# Interface variants of a minibinder against a DUF4160 domain-containing protein

The binder covered a surface of a bacterial DUF4160 domain-containing protein where a helical stretch lies beside strands and their connecting loops. This surface mixes charged, polar and hydrophobic side chains.

Target sequence: MPTALRIGAYRFYFYSHDCGEPRHMHVDRENRSAKFWLDPDVSLAENHGYSRQELRTIERIIRDHRERLCNEWDAFCRGDTGTS

Starting sequence of the 94-residue binder: SASKLFKLLKEIEKDKDLKKKFDKIISKAKKGEKESVNFVNAFINLAIQMEKGDGSKTEKAMNKLVTALNDIADEDEKFMDLAVFMFSFLLPLQ

Co-folded model of the target and the binder:
């Protein structure tokens, strides 16, 4: 389970078996988790435990780092399989 | 170490709008407003734990800071930019 980004309390990651799905990030803090799509624009997919305001904060973090997160996904999913 | 928090404060000082919002939180904390007091206490504790080098207590202090900033932004959306800036600045994740 690659970790793409960690900011103090937030861990942004994706599952290695999800390379066939559209690009996305899971984000955990304590006992809370969420999933965000990266394409075509950052949007919430699933939420477990985050408040609406914390989700807006997380979304903004993902938007600010979108290029890096997409690059981490592409590097893992392309490098791991050797396919495009 | 706490030097990263000093750099954060310097970056906030360079941005007129972020400085205004940060100073507003400090002012509200001096008046006893709960969420702002929580932020100031969390920030101070984070600095202390970072200086000590205690990774576990630093993580807990960071979580309290994140909670406090999200509470402040929940009450007044104008603080979201400051919250995101602080989270992103405290970001090195290697």
């Amino acid at each position: 389970m690659p970790t793409a980004l960690r900011i103090g309390a937030y861990r942004f990651y994706f599952y290695s078996h999800d390379c066939g799905e559209p690009r996305h990030m899971h984000v955990d803090r304590e006992n809370r988790s969420a999933k965000f799509w990266l394409d075509p624009d950052v949007s919430l997919a699933e939420n477990h435990g985050y408040s609406r305001q914390e989700l807006r904060t997380i979304e903004r973090i993902i938007r600010d780092h979108r290029e890096r997160l997409c690059n981490e996904w592409d590097a893992f999913c392309r490098g791991d399989t050797g396919t495009s | 170490s706490a030097s990263k928090l000093f750099k954060l404060l310097k970056e906030i000082e360079k941005d007129k709008d972020l400085k205004k919002k940060f100073d507003k939180i400090i002012s509200k904390a001096k008046k006893g407003e709960k969420e702002s007091v929580n932020f100031v206490n969390a920030f101070i504790n984070l600095a202390i734990q970072m200086e000590k080098g205690d990774g576990s207590k630093t993580e807990k202090a960071m979580n309290k800071l994140v909670t406090a900033l999200n509470d402040i932004a929940d009450e007044d959306e104008k603080f979201m930019d400051l919250a995101v800036f602080m989270f992103s600045f405290l970001l090195p994740l290697q």

All structures were computed rather than measured, as was each verdict on whether a mutation strengthened, weakened or maintained binding. Each variant was made from, and compared with, the best design up to that point, called the working design. Mutations always refer to the binder.

## Binder helices 4 and 5

The first variant carried M62E in helix 4. The starting design had no reliable pose on the target, so the methionine had no assignable contacts. The mutation was predicted to be harmful. The variant could not be placed either, leaving no contacts to explain the loss.

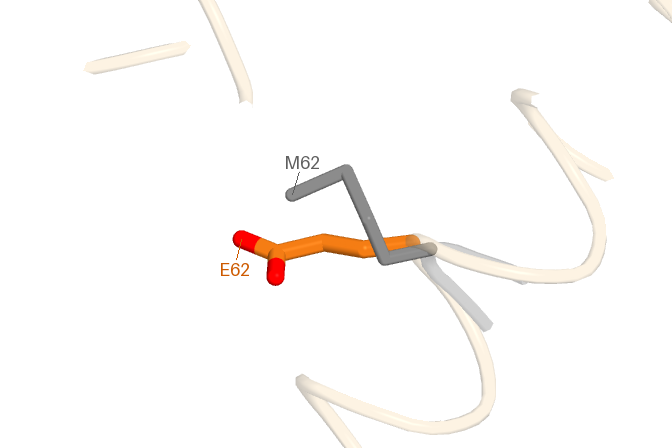
M62E, with the old side chain gray and the new one orange; target residues are blue in close-ups, but none is near enough to be drawn here. Dashes in these pictures mark polar contacts in a single prediction; the text counts only contacts that most of the models share.

M62Q was next combined with E77L and V84L in helix 5, again at positions without defined partners. The result was a predicted loss, and the starting design was kept. The pose remained uncertain, and the effects of the mutations could not be separated.

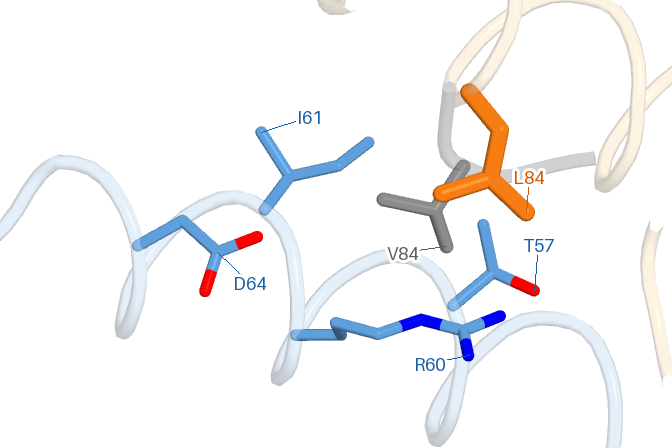
V84L with target residues T57, R60, I61 and D64.

F87I exchanged an aromatic ring in helix 5, also without assignable contacts, for a smaller, branched side chain. It produced a large predicted gain and became the working design. The binder now adopted a well-defined pose, with its I87 resting against target Y10 and I61. Isoleucine probably fitted this hydrophobic spot between strand and helix better than the larger, flat ring.

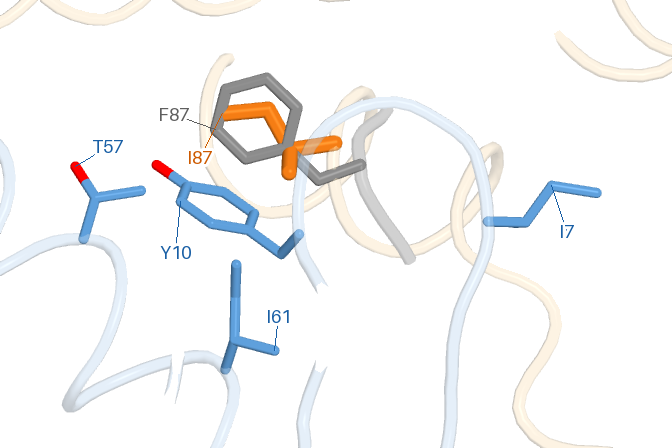
F87I with target residues I7, Y10, T57 and I61.

## Contacts along the target's helix and strands

T67Q, I87S and L93Y were introduced together. Binder T67 had hydrogen-bonded to target R29, I87 had lain against target Y10 and I61, and L93, in the C-terminal loop, had touched target H65. A large predicted loss followed, and the pose became unreliable. Putting a small polar serine at a hydrophobic contact was a plausible cause, although it was not tested alone.

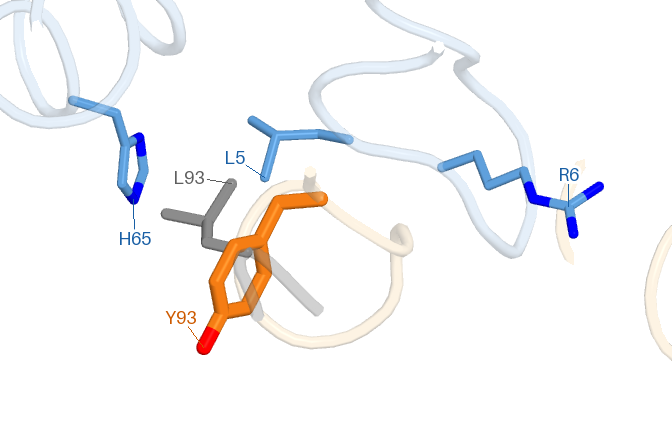
L93Y with target residues L5, R6 and H65.

M80H replaced a helix 5 methionine that lay against target R56 and T57. This was predicted to be very harmful, and the binder could no longer be placed with confidence. A rigid, polar ring may have been unable to follow the target helix as flexible methionine did.

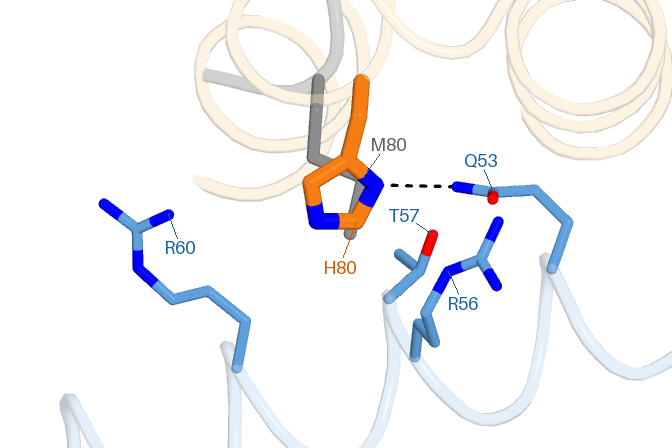
M80H with target residues Q53, R56, T57 and R60.

M62Y and N70Y put tyrosines into helix 4. Binder M62 had covered target G8 and A9, while N70 had contacted target E54 and hydrogen-bonded to target T57. The pair gave a large predicted loss, with no dependable pose. Either ring might have crowded the interface, and the asparagine's hydrogen bond may also have been missed.

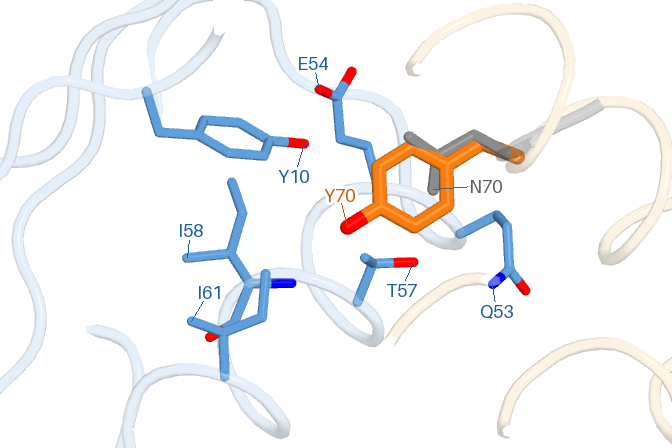
N70Y with target residues Y10, Q53, E54, T57, I58 and I61.

M80D placed a negative charge where methionine had met target R56 and T57. The predicted loss was again large, and no clear pose remained. Together with the histidine result, this suggested that the position needed a long nonpolar side chain despite the arginine beside it.

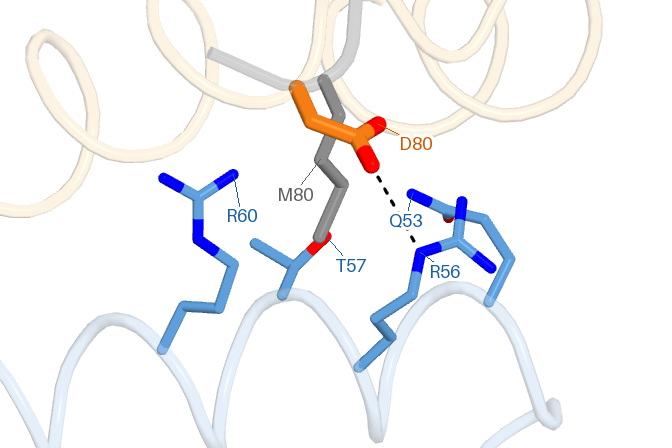
M80D with target residues Q53, R56, T57 and R60.

Another variant combined T67I, V84I and I87G. Binder T67 had bonded to target R29, V84 had leaned on target R60, and I87 had contacted target Y10 and I61. The set was predicted to be strongly harmful and left the binder without a settled position. Glycine removes side-chain packing and tends to destabilize helices, and isoleucine cannot make threonine's hydrogen bond, so several causes were possible.

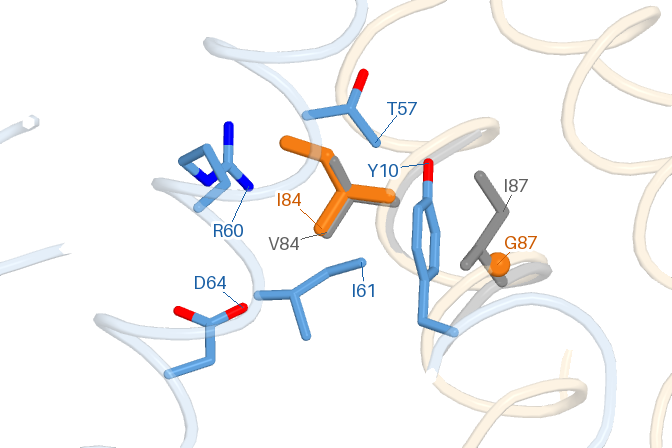
V84I and I87G with target residues Y10, T57, R60, I61 and D64.

## The binder's C-terminal loop and the target's arginines

P92I changed a loop proline that rested on target I7. It was predicted to be helpful and was carried forward. The backbone of binder I92 hydrogen-bonded to the backbone of target R6, and binder E59 gained a salt bridge to the same arginine. Removing the proline ring frees a backbone amide and relaxes the chain, which may have let the loop align with the target strand.

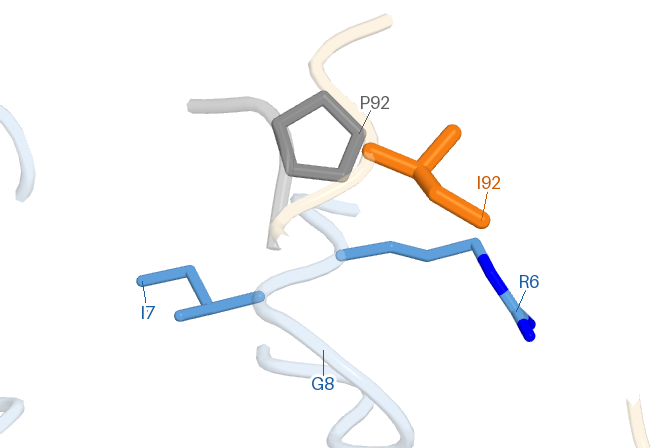
P92I with target residues R6, I7 and G8.

T67D and L91G were then paired with the reversion I92P. Beforehand, binder T67 had hydrogen-bonded to target R29, L91 had packed against target I7, and I92 had made the backbone bond to target R6. The outcome was a predicted gain, and all three entered the working design.

Binder D67 formed salt bridges with target R29 and R32, although it sat near the like charge of target E30. Binder G91 only grazed target I7 and G8, P92 lay against target R6, and N70 lost its packing against target T57. The salt bridges probably outweighed the contacts given up, but this variant did not isolate them.

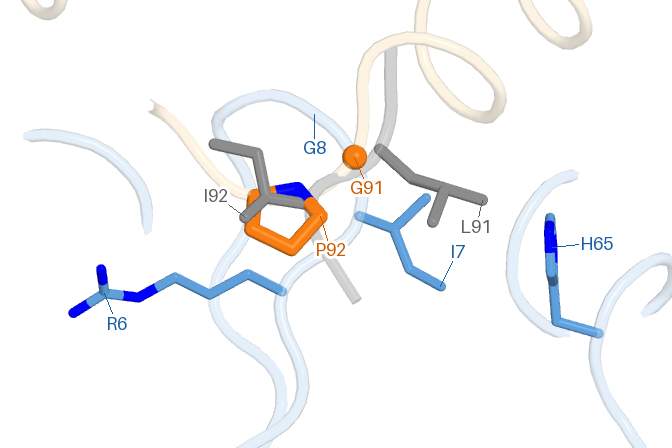
L91G and I92P with target residues R6, I7, G8 and H65.

The next variant carried K7T, M80D and P92I. Binder K7, in helix 1, had no lasting target contact, whereas M80 had spanned target R56, T57 and R60, and P92 had touched target R6. The combination brought a large predicted loss.

Binder D80 formed a salt bridge with target R56, but neither T7 nor I92 held a contact. Hydrogen bonds appeared from binder N70 to target Y10 and from the backbone of binder A73 to target R56, while binder D67 lost its bridge to target R32. The new polar contacts apparently could not replace methionine's packing, in line with M80D alone, though the other mutations may have contributed.

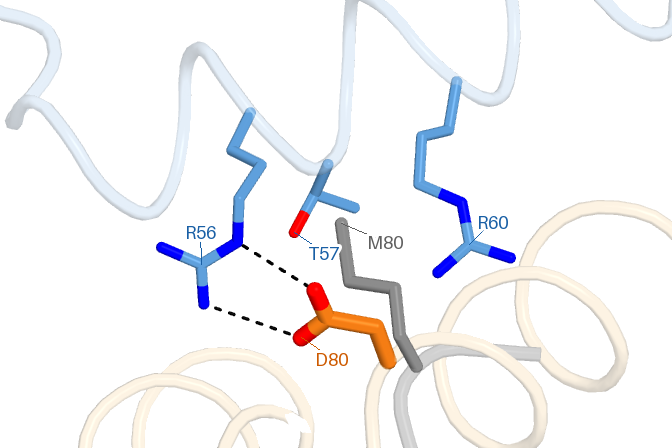
M80D with target residues R56, T57 and R60.

V84T, G91I and P92V altered a valine that lay on target R60, a glycine that skimmed target I7 and G8, and a proline that met target R6. Together they were predicted to be very harmful. Binder T84 contacted target T57 and R60, I91 reached target I7, Y10 and F12, V92 touched target I7, and M62 picked up target G8. These added contacts did not explain the loss.

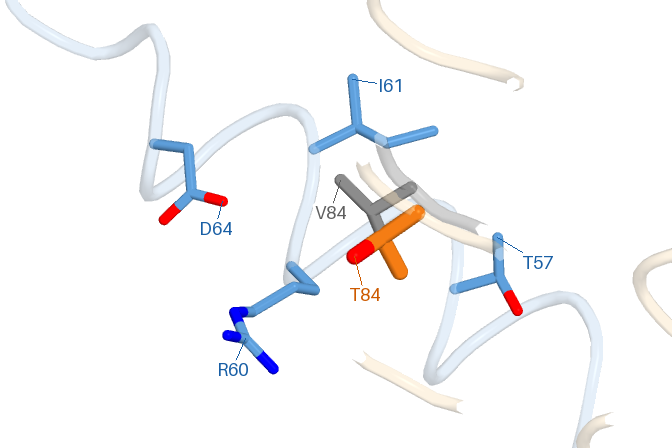
V84T with target residues T57, R60, I61 and D64.

## The centre of the interface and its edges

I87Y put an aromatic ring where isoleucine had met target Y10 and I61. A predicted loss resulted. Binder Y87 packed against target I7 and Y10 and made a backbone hydrogen bond with target G8, but no longer touched target I61. Binder M62 gained contact with target G8, N70 traded its earlier contacts for hydrogen bonds to target Y10 and E54, and D67 lost its bridge to target R32. Like phenylalanine, tyrosine may have been too bulky, here shifting helix 4.

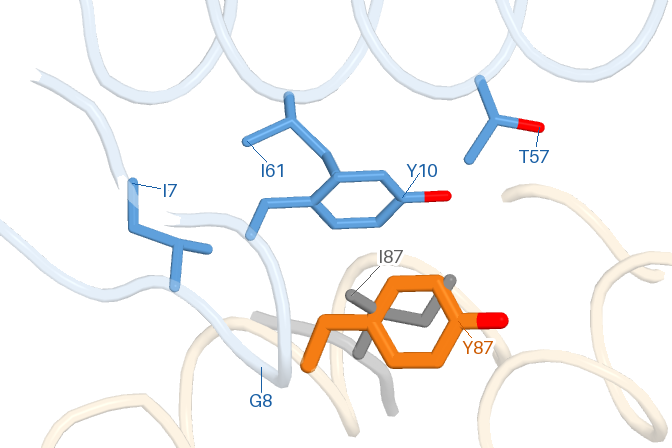
I87Y with target residues I7, G8, Y10, T57 and I61.

N70I, L90I and P92R were tested as a group. Binder N70 had touched target E54 and hydrogen-bonded to target T57, L90 had brushed target G8, and P92 had rested on target R6. The group was predicted to be harmful. Binder I70 lay against target Q53, E54 and T57 without the hydrogen bond, I90 and R92 made no stable contact, and D67 again lost target R32. The missing polar interactions were a possible cause, but no single mutation could be blamed.

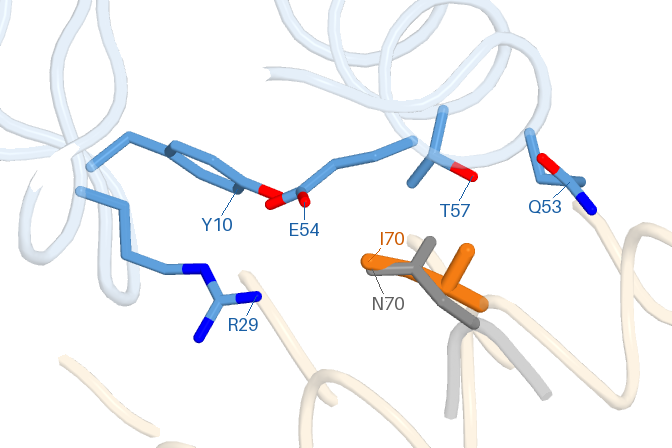
N70I with target residues Y10, R29, Q53, E54 and T57.

S88M and L93N replaced a helix 5 serine that scarcely reached target I7, I61 and H65, and a loop leucine that by now had no steady partner. The pair yielded a predicted gain and was kept. Binder M88 packed against target I7, G8, I61 and H65, while N93 remained unengaged and V66 lost contact with target Y10. Methionine probably filled space that serine had left open, although a polar residue at position 93 may also have helped.

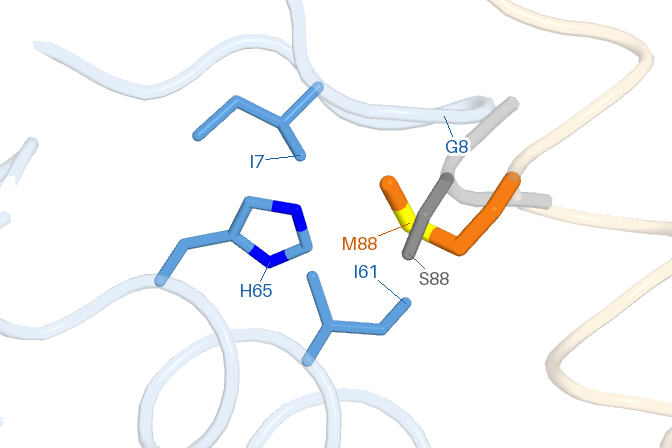
S88M with target residues I7, G8, I61 and H65.

L90I alone changed a helix 5 leucine that had no persistent contact in the new working design. It was predicted to be harmless but offered no clear gain and was not adopted. The isoleucine likewise stayed off the target, which probably explained the neutral result.

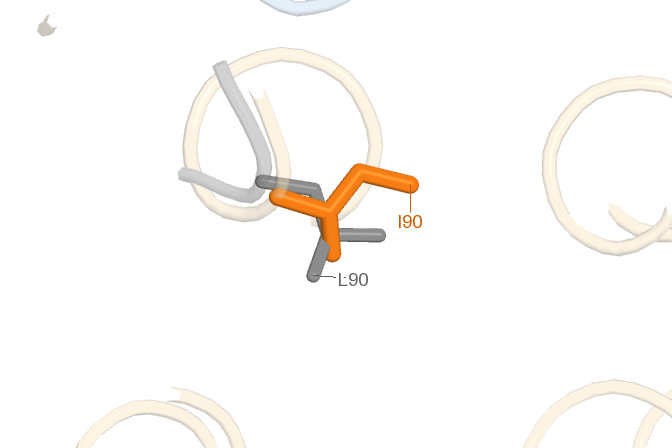
L90I, with no target residue near enough to be drawn.

D67L removed the aspartate that bridged to target R29 and R32 while lying near the like charges of target E30 and E54. The predicted loss was large, and the pose became uncertain. Pairing with the arginines appeared to matter more than relief from repulsion, and leucine could not even offer the hydrogen bond that threonine had made.

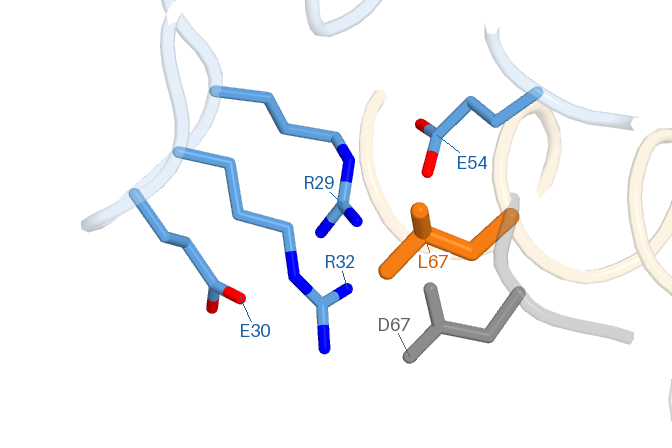
D67L with target residues R29, E30, R32 and E54.

M80H was combined with G91Y and P92H. Binder M80 had lain against target R56 and T57, G91 had grazed target G8, and P92 had lightly touched target R6 and G8. This variant was predicted to be strongly harmful and had no reliable pose. M80H had done similar damage alone, so it may have sufficed here, leaving the effect of the loop mutations unknown.

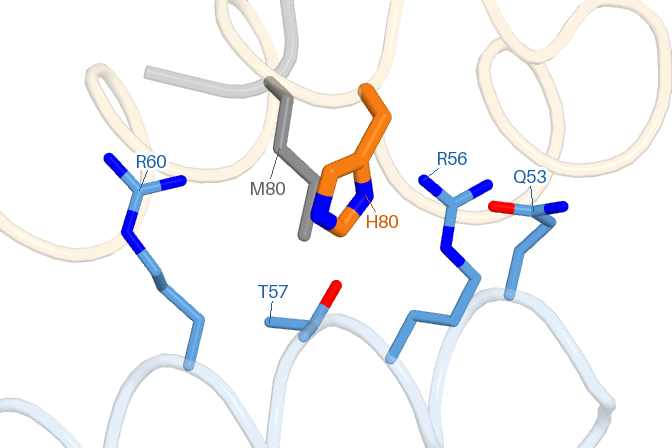
M80H with target residues Q53, R56, T57 and R60.

## The whole interface

The best design was the one produced by S88M and L93N. It differed from the start by T67D, F87I, S88M, L91G and L93N, had a confidently modelled interface and showed a large predicted gain overall.

Final sequence: SASKLFKLLKEIEKDKDLKKKFDKIISKAKKGEKESVNFVNAFINLAIQMEKGDGSKTEKAMNKLVDALNDIADEDEKFMDLAVFMIMFLGPNQ

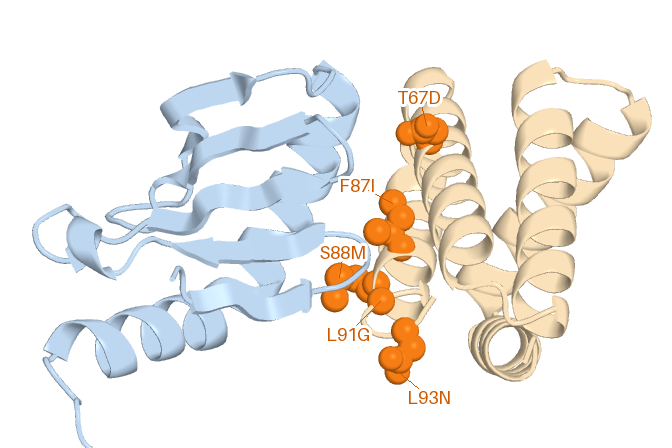
The final complex, with the target pale blue, the binder pale orange and the side chains that differ from the start as orange spheres.

The predictions favored a nonpolar face on binder helix 5: isoleucine at 87 against target Y10, methionine at 80 against target R56 and T57, and probably methionine at 88 across target I7, G8, I61 and H65. Binder V84 packed against target R60, which also formed a salt bridge with binder D81. On helix 4 they favored polar partners, chiefly aspartate at 67 for target R29 and R32 and, less certainly, asparagine at 70 for target T57.

The clearest choices to avoid in the binder were aromatic rings at 87, histidine or aspartate at 80, and leucine at 67. Serine or glycine at 87 and tyrosine or isoleucine at 70 also accompanied predicted losses, though only alongside other mutations. Position 90 tolerated a conservative swap, and extra hydrophobic contacts from the C-terminal loop did not ensure stronger predicted binding.